# Nanobody variants against a grass BPM/SPOP BACK domain protein

The starting design was a nanobody (VHH) that had no reliably predicted position on its target, a BPM/SPOP BACK domain-containing protein from Poaceae. The target sequence may represent just one domain of that protein.

Target: MDQHEESAMAQHRLVAADRYALERLKLICEEELCNCIDTSSVATILALAEQHHCHELKAACLVFLSSPNNLDAAIESEGFEFLTKSCPGVIKDLLKSQVAPSILGKRKSGA

Starting nanobody: QWQLVESGGGLVQAGGSLRLSCTASGFTDLAILMAWYRQTAGNEREWVAFISLRGLINYAKSVKGRFTISRDNAKNTVYLQMNSLKPEDTAVYYCATETIDRDGESDDHWGQGTPVTVSS

The predicted pose of the binder on its target:
């Protein structure tokens, strides 16, 4: 099973597990989705993590996107448009994760 | 007030191994994940690996199969076991953590870095 197909199946299982309050299945799905994070999948996984309150999976996506090469590739993915439409508040979280290393090494202030 | 201290860096020959440690102290909030990044001169910082409190783990493609991240929650310490090291792994390695406070706001904390040099 290729990684795209594996990610899609895990996404469907996460939605079902959350809907029916199957906590153990939800945790297993979070682990599977975490293993599927890549530049083509991360935006979709981040949107699902926000929508289904998967705090650790959300943090994992933001860490992945904190690498500029990963962010640049993810912005061009089809899932990024979905993310910005469905979870506009997460863009604030994404910007925060990008600024952290720059704050340590740079003199810029906000706004 | 988080303080992160990295250790374990040094000089090693290609094919060798190093184990990095990152110990968190002075914290009042629970760290929900800890991560390793690396940076070479003139380049942007690149993510290497992360581990969450529940044990969610992933690695950058360039290190998968060679590096292993682990966490000792009792010591608030994260380890990065680096095997089969290559000259391309030469970088300053940084430990970072994300915490969530009682209001649900996330915050990021960074260490000062530990240099790793892999000679050919």
């Amino acid at each position: 099973m290729d990684q795209h197909e594996e990610s899609a199946m895990a996404q469907h299982r996460l939605v079902a597990a959350d809907r029916y309050a199957l906590e153990r299945l939800k945790l297993i799905c979070e682990e599977e989705l975490c293993n599927c994070i890549d530049t083509s999948s991360v935006a979709t996984i981040l949107a699902l993590a926000e929508q289904h309150h998967c705090h650790e999976l959300k943090a994992a996506c933001l860490v992945f996107l904190s690498s500029p090469n990963n962010l640049d590739a993810a912005i061009e993915s089809e899932g990024f448009e979905f993310l910005t439409k469905s979870c506009p508040g997460v863009i604030k979280d994404l910007l925060k994760s990008q600024v952290a290393p720059s704050i340590l090494g740079k003199r810029k202030s906000g706004a | 007030q988080w303080q992160l201290v990295e250790s374990g860096g040094g000089l090693v020959q290609a094919g060798g191994s190093l184990r990095l440690s990152c110990t968190a102290s002075g914290f009042t909030d629970l760290a929900i994940l800890m991560a390793w990044y690396r940076q070479t001169a003139g380049n942007e910082r690149e993510w290497v690996a992360f581990i969450s409190l529940r044990g969610l783990i992933n690695y950058a493609k360039s290190v998968k199969g060679r590096f292993t991240i682990s966490r000792d929650n009792a010591k608030n310490t994260v380890y990065l076991q680096m095997n089969s090291l290559k000259p391309e792994d030469t970088a300053v390695y940084y430990c970072a953590t994300e915490t969530i406070d009682r209001d649900g706001e996330s915050d990021d904390h960074w260490g000062q870095g530990t240099p790793v040099t892999v000679s050919s």

All structures and outcomes described here were computed, and none was measured in an experiment. Residues are numbered sequentially along each chain, without an antibody numbering scheme. Each round made one swap in the incumbent, the best binder up to that point, and compared the two.

## Round 1: L56→H

Binder L56, in CDR2, had no assignable contacts and was swapped for a more polar histidine. The variant ranked lower. Its placement was also uncertain, leaving the cause open.

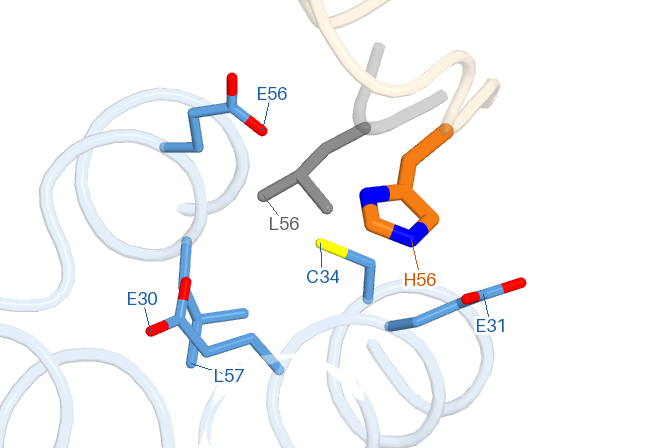
L56→H near target E30, E31 and E56, with the old side chain gray, the new one orange and target residues blue. Each close-up shows one of several predicted models, with close polar atoms joined by dashes; only those that persist from model to model count as bonds in the text.

## Round 2: R54→M

Methionine removed the charge of CDR2 residue R54, which had no defined partner, while keeping a flexible chain. Computed binding went down, and no dependable pose emerged to explain why.

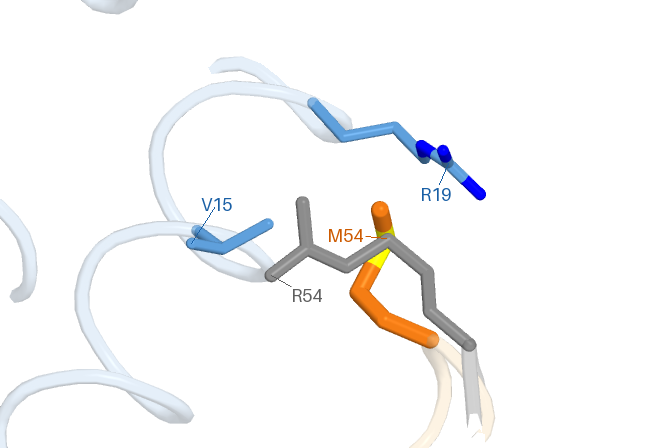
R54→M near target V15 and R19, with the old binder overlaid on the new pose.

## Round 3: R54→I

The same arginine was replaced by isoleucine, a shorter, branched hydrophobe. This was predicted to impair binding. The complex remained ill-defined, though the loss of a polar group may have mattered.

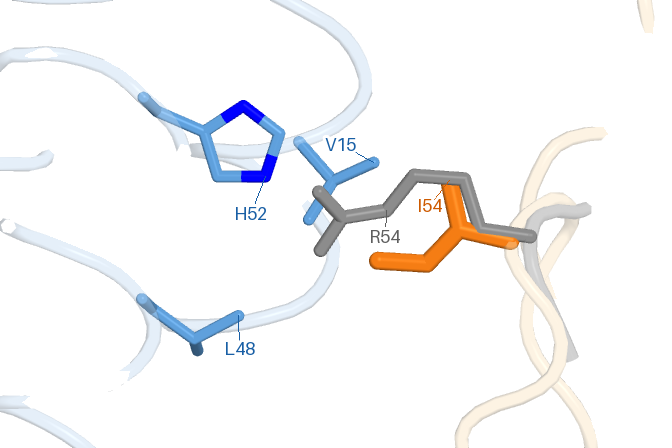
R54→I near target V15, L48 and H52, with the old binder overlaid on the new pose.

## Round 4: S106→T

In CDR3, S106 had no established contacts, and threonine added a methyl group beside its hydroxyl. The ranking was essentially unchanged and the pose still unsettled, so serine stayed.

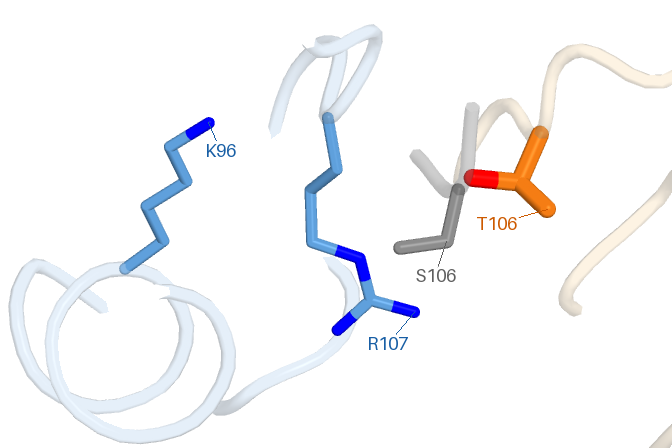
S106→T beside target K96 and R107.

## Round 5: F50→K

Lysine put a charge in place of the aromatic ring of F50, a CDR2 residue with no identifiable partner. The modelled interaction got weaker. Lost hydrophobic surface was a possible cause, but there was no trustworthy pose to check.

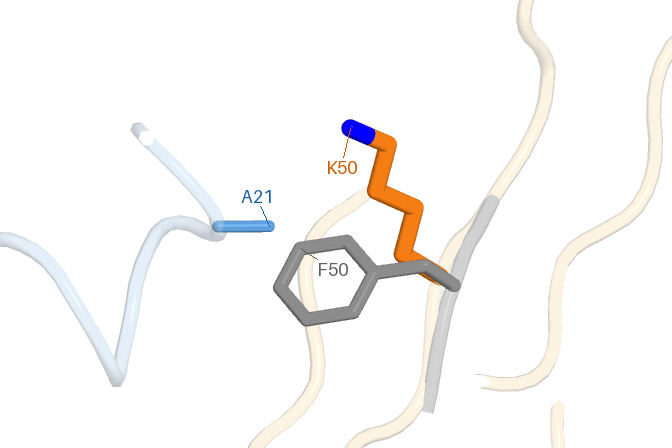
F50→K near target A21, with the old binder overlaid on the new pose.

## Round 6: R54→Y

Binder R54, still without assigned contacts, became a bulky, uncharged tyrosine. The swap was expected to reduce affinity, and the placement was too doubtful to interpret.

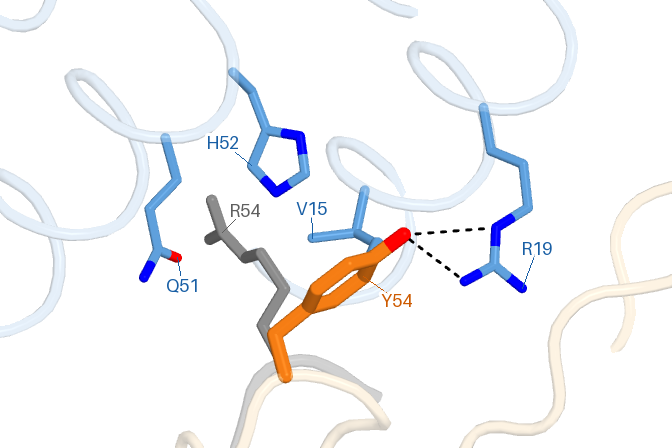
R54→Y near target V15, R19, Q51 and H52, with the old binder overlaid on the new pose.

## Round 7: L56→I

Isoleucine kept the size and hydrophobicity of binder L56 but moved the branch nearer the backbone. Computed binding fell. Neither design had reliable contacts, so a sensitivity to shape was only a guess.

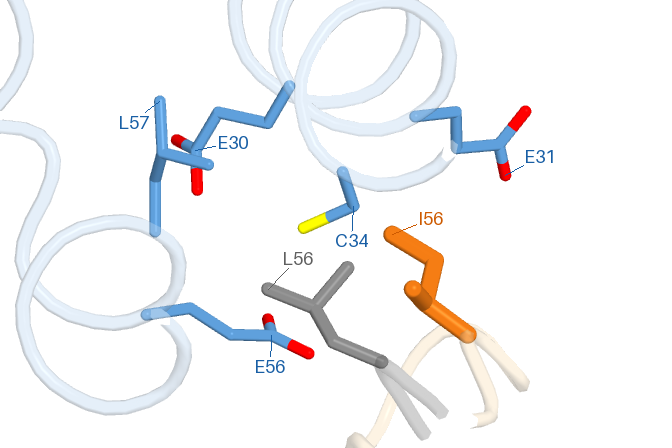
L56→I among target E30, E31, C34, E56 and L57.

## Round 8: L56→K

The same leucine was exchanged for a long, positively charged lysine. This design ranked lower, again without a settled pose. Leucine had outranked all three replacements, suggesting a fairly specific preference.

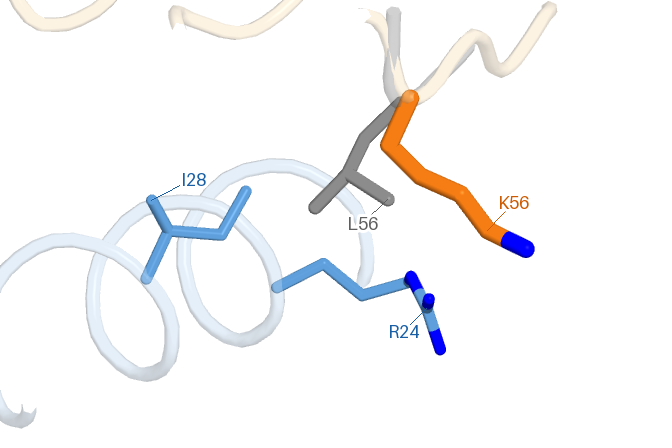
L56→K near target R24 and I28, with the old binder overlaid on the new pose.

## Round 9: R54→F

Phenylalanine replaced the charged side chain of binder R54 with a nonpolar ring. The modelled interaction weakened, and no firm contacts were available to account for it.

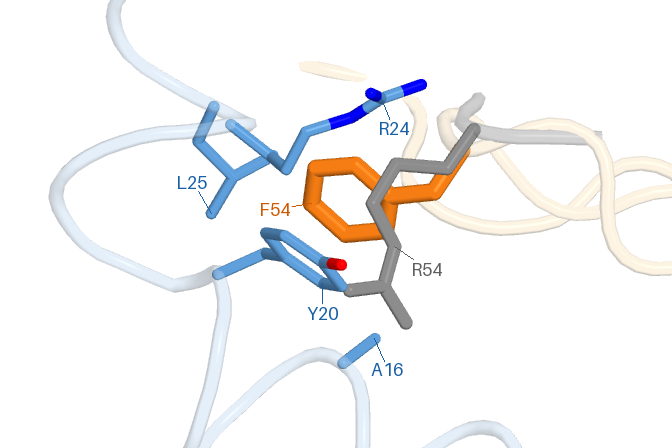
R54→F near target A16, Y20, R24 and L25, with the old binder overlaid on the new pose.

## Round 10: S52→I

S52, a small CDR2 residue with no defined partner, became isoleucine. Affinity was expected to drop, and the starting design remained the incumbent. With the pose unresolved, either added bulk or the missing hydroxyl could have been responsible.

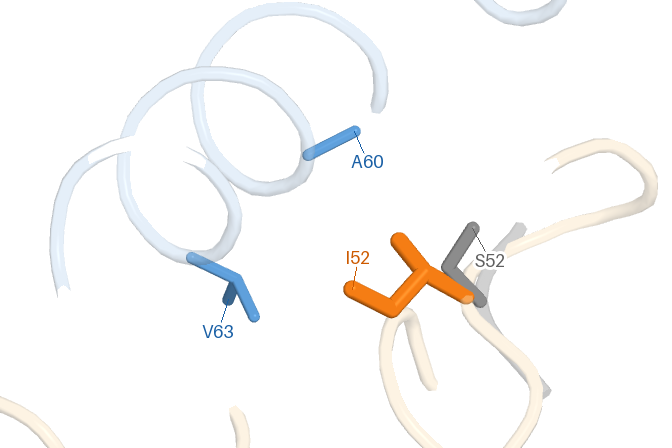
S52→I near target A60 and V63, with the old binder overlaid on the new pose.

## Round 11: S106→L

Leucine brought a larger, nonpolar side chain to binder position 106, where serine had no assignable contacts. The swap was predicted to improve binding and was carried forward.

The nanobody now had a defined pose, in which L106 only grazed target L62. Hydrophobic reach beyond that of threonine may have helped, but so light a contact did not fully explain the gain.

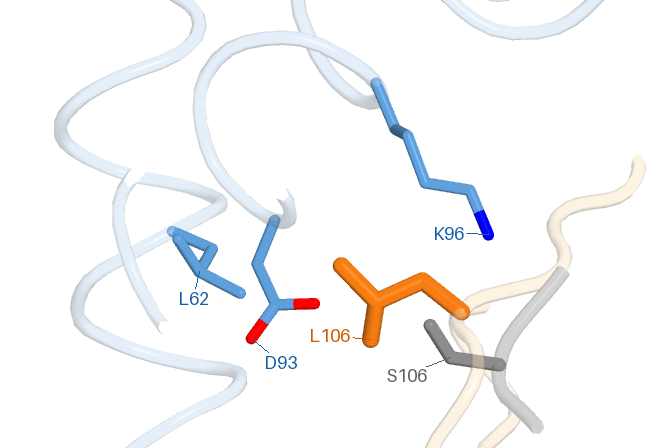
S106→L beside target L62, D93 and K96.

## Round 12: R54→I

In the new incumbent, binder R54 lay against target L27 and E56, formed salt bridges with E30 and E56, and made a backbone hydrogen bond to E56. Isoleucine was tried again in this setting.

The variant ranked far lower and could no longer be placed reliably. A purely hydrocarbon side chain probably suited this acidic patch poorly.

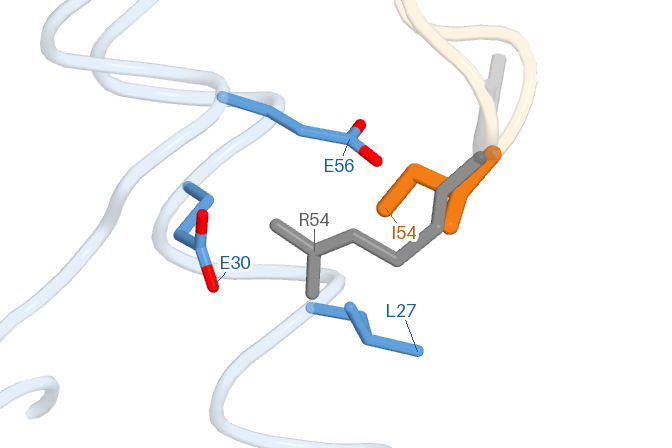
R54→I near target L27, E30 and E56, with the variant overlaid on the earlier design's pose.

## Round 13: R54→Y

Tyrosine next replaced binder R54 and its salt bridges to the two target glutamates. Computed binding went down sharply, and the pose became uncertain. Tyrosine can donate a hydrogen bond, but its long, rigid side chain may have held the hydroxyl in an unsuitable place.

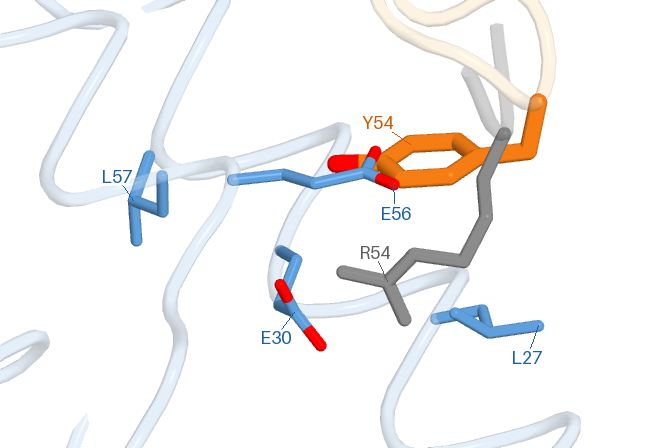
R54→Y near target L27, E30, E56 and L57, with the variant overlaid on the earlier design's pose.

## Round 14: S52→A

Binder S52 touched target E56 and hydrogen-bonded to it, and alanine removed only its hydroxyl. The modelled interaction got much weaker, with no dependable pose remaining. Since both a smaller and a larger nonpolar residue had fared worse than serine, the hydroxyl was probably what counted.

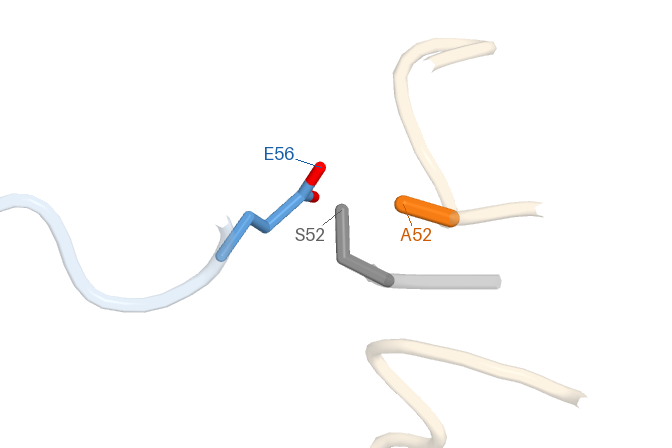
S52→A beside target E56.

## Round 15: D108→F

D108, in CDR3, made no consistent contact with the target and was swapped for phenylalanine. This was expected to enhance affinity greatly, and the variant became the incumbent.

The new ring rested on target L62, V63 and S97. Elsewhere, binder I32 gained contact with target E56, binder A35 met target V63, and binder Y37 hydrogen-bonded to that valine's backbone. Trading an idle charge for a ring that covered hydrophobic surface probably helped seat the whole binding face.

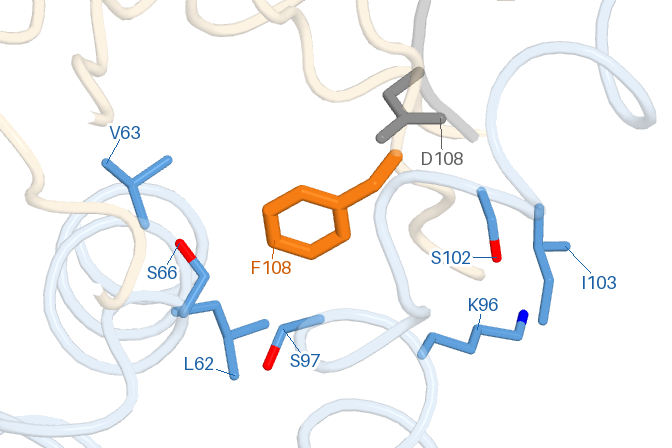
D108→F among target L62, V63, K96 and S97.

## Round 16: I100→R

CDR3 residue I100, which leaned on target H55, became arginine. The design ranked lower, so isoleucine was kept.

R100 still reached H55, and binder L106 and F108 picked up target D93 and K96, respectively. However, binder I32 lost target H55 and binder L106 lost target A59. The longer, charged chain may have shifted the loops away from that helix.

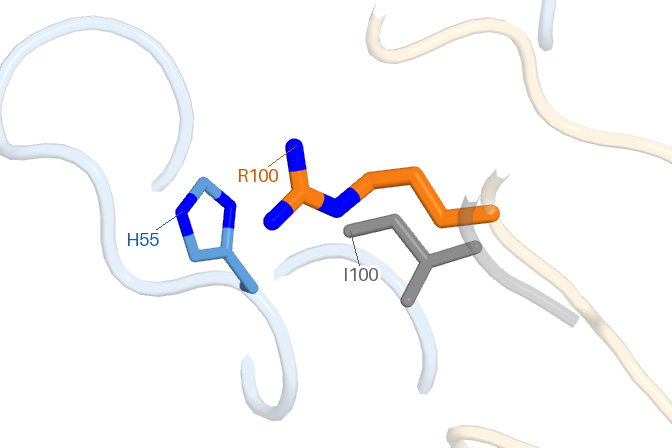
I100→R beside target H55.

## Round 17: I32→K

In CDR1, I32 nestled against target H55, E56 and A59. Swapping it for lysine was predicted to impair binding, and the incumbent stood.

K32 merely brushed H55 and E56, forming no salt bridge. Binder L56 and I100 lost their respective contacts with target E56 and H55, while binder L106 and F108 gained target D93 and K96. A backbone hydrogen bond to target S67 passed from binder W47 to R45. Compact nonpolar packing seemed more useful here than a complementary charge.

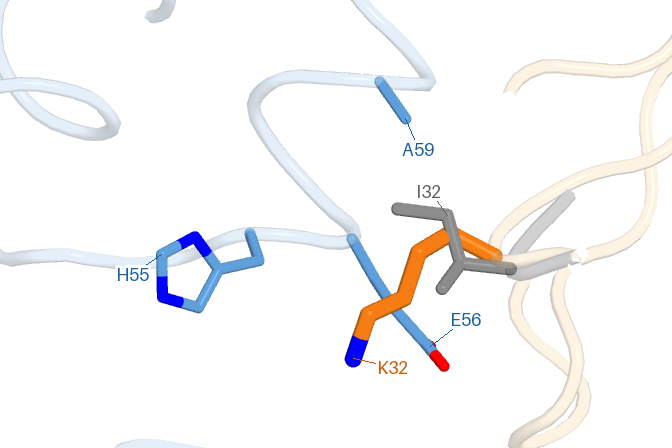
I32→K beside target H55, E56 and A59.

## Round 18: R54→H

Histidine took the place of binder R54, which touched target L27 and paired with E30 and E56. Computed binding held roughly level, and arginine was retained.

H54 lacked the salt bridges but kept the packing and backbone hydrogen bond to target E56, and made a side-chain hydrogen bond to it. Binder L56 gained target E30 and L57, while binder L33 lost its packing and Y37 its hydrogen bond at target V63. Given the results for methionine, isoleucine, phenylalanine and tyrosine, a well-placed polar group appeared to matter more than positive charge itself.

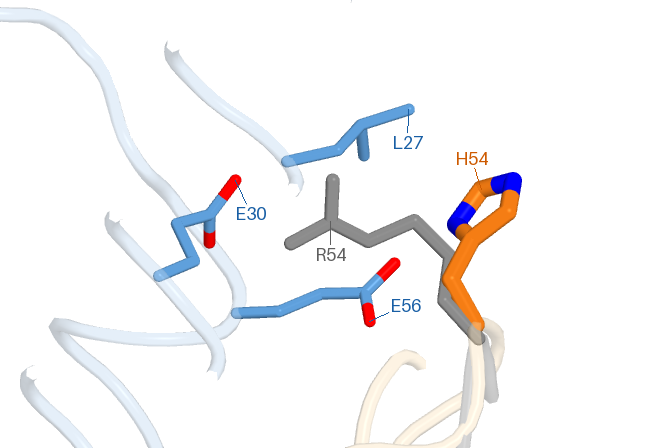
R54→H beside target L27, E30 and E56.

## Round 19: E98→V

CDR3 residue E98 lay against target A59 and V63 and was exchanged for a smaller, uncharged valine. The modelled interaction got stronger, and the swap was kept.

V98 touched only target A59, while binder F108 gained contact with target K96. The benefit plausibly came from removing a carboxylate from nonpolar surroundings, where shedding its bound water is costly.

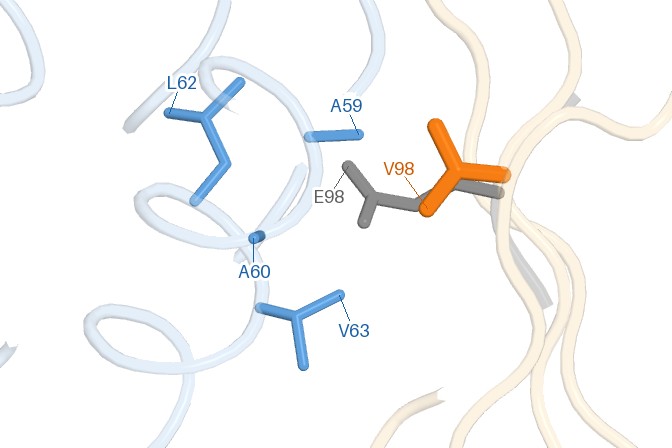
E98→V among target A59, A60, L62 and V63.

## The final design and what the target favors

The best design combined S106→L, D108→F and E98→V. It ranked far higher than the start and had a confidently predicted interface, mostly on the target's helices.

Final nanobody: QWQLVESGGGLVQAGGSLRLSCTASGFTDLAILMAWYRQTAGNEREWVAFISLRGLINYAKSVKGRFTISRDNAKNTVYLQMNSLKPEDTAVYYCATVTIDRDGELDFHWGQGTPVTVSS

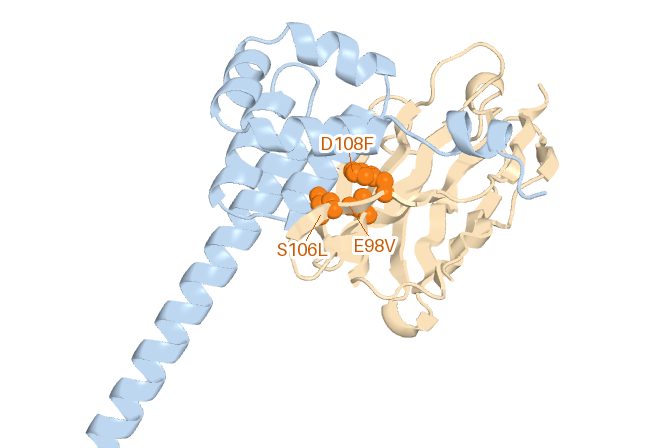
The whole final complex, with the target pale blue, the binder pale orange and the side chains that differ from the start as orange spheres.

The predictions favored nonpolar cover for target A59, A60, L62, V63 and F64. Binder L33, A35, W47 and F50 supplied much of it, joined by a small hydrophobe at 98, leucine at 106 and an aromatic ring at 108, the source of the largest predicted gain. Binder I32 and I100 extended the packing to target H55.

Polar contacts bordered this core. Binder S52 and R54 hydrogen-bonded to target E56, R54 paired with target E30, and binder L56 lay against both glutamates. Binder Y37 and R45 hydrogen-bonded to target S66, and binder E105 and D107 formed salt bridges at the target's K92 and K96 patch, although those four binder positions were never varied.

In CDR2, the predictions favored a small hydroxyl-bearing residue at 52, arginine or histidine at 54, and leucine at 56. Across the binder, they argued against nonpolar residues at 52, hydrophobes or tyrosine at 54, long positive side chains at 32, 50, 56 and 100, and acidic ones at 98 and 108.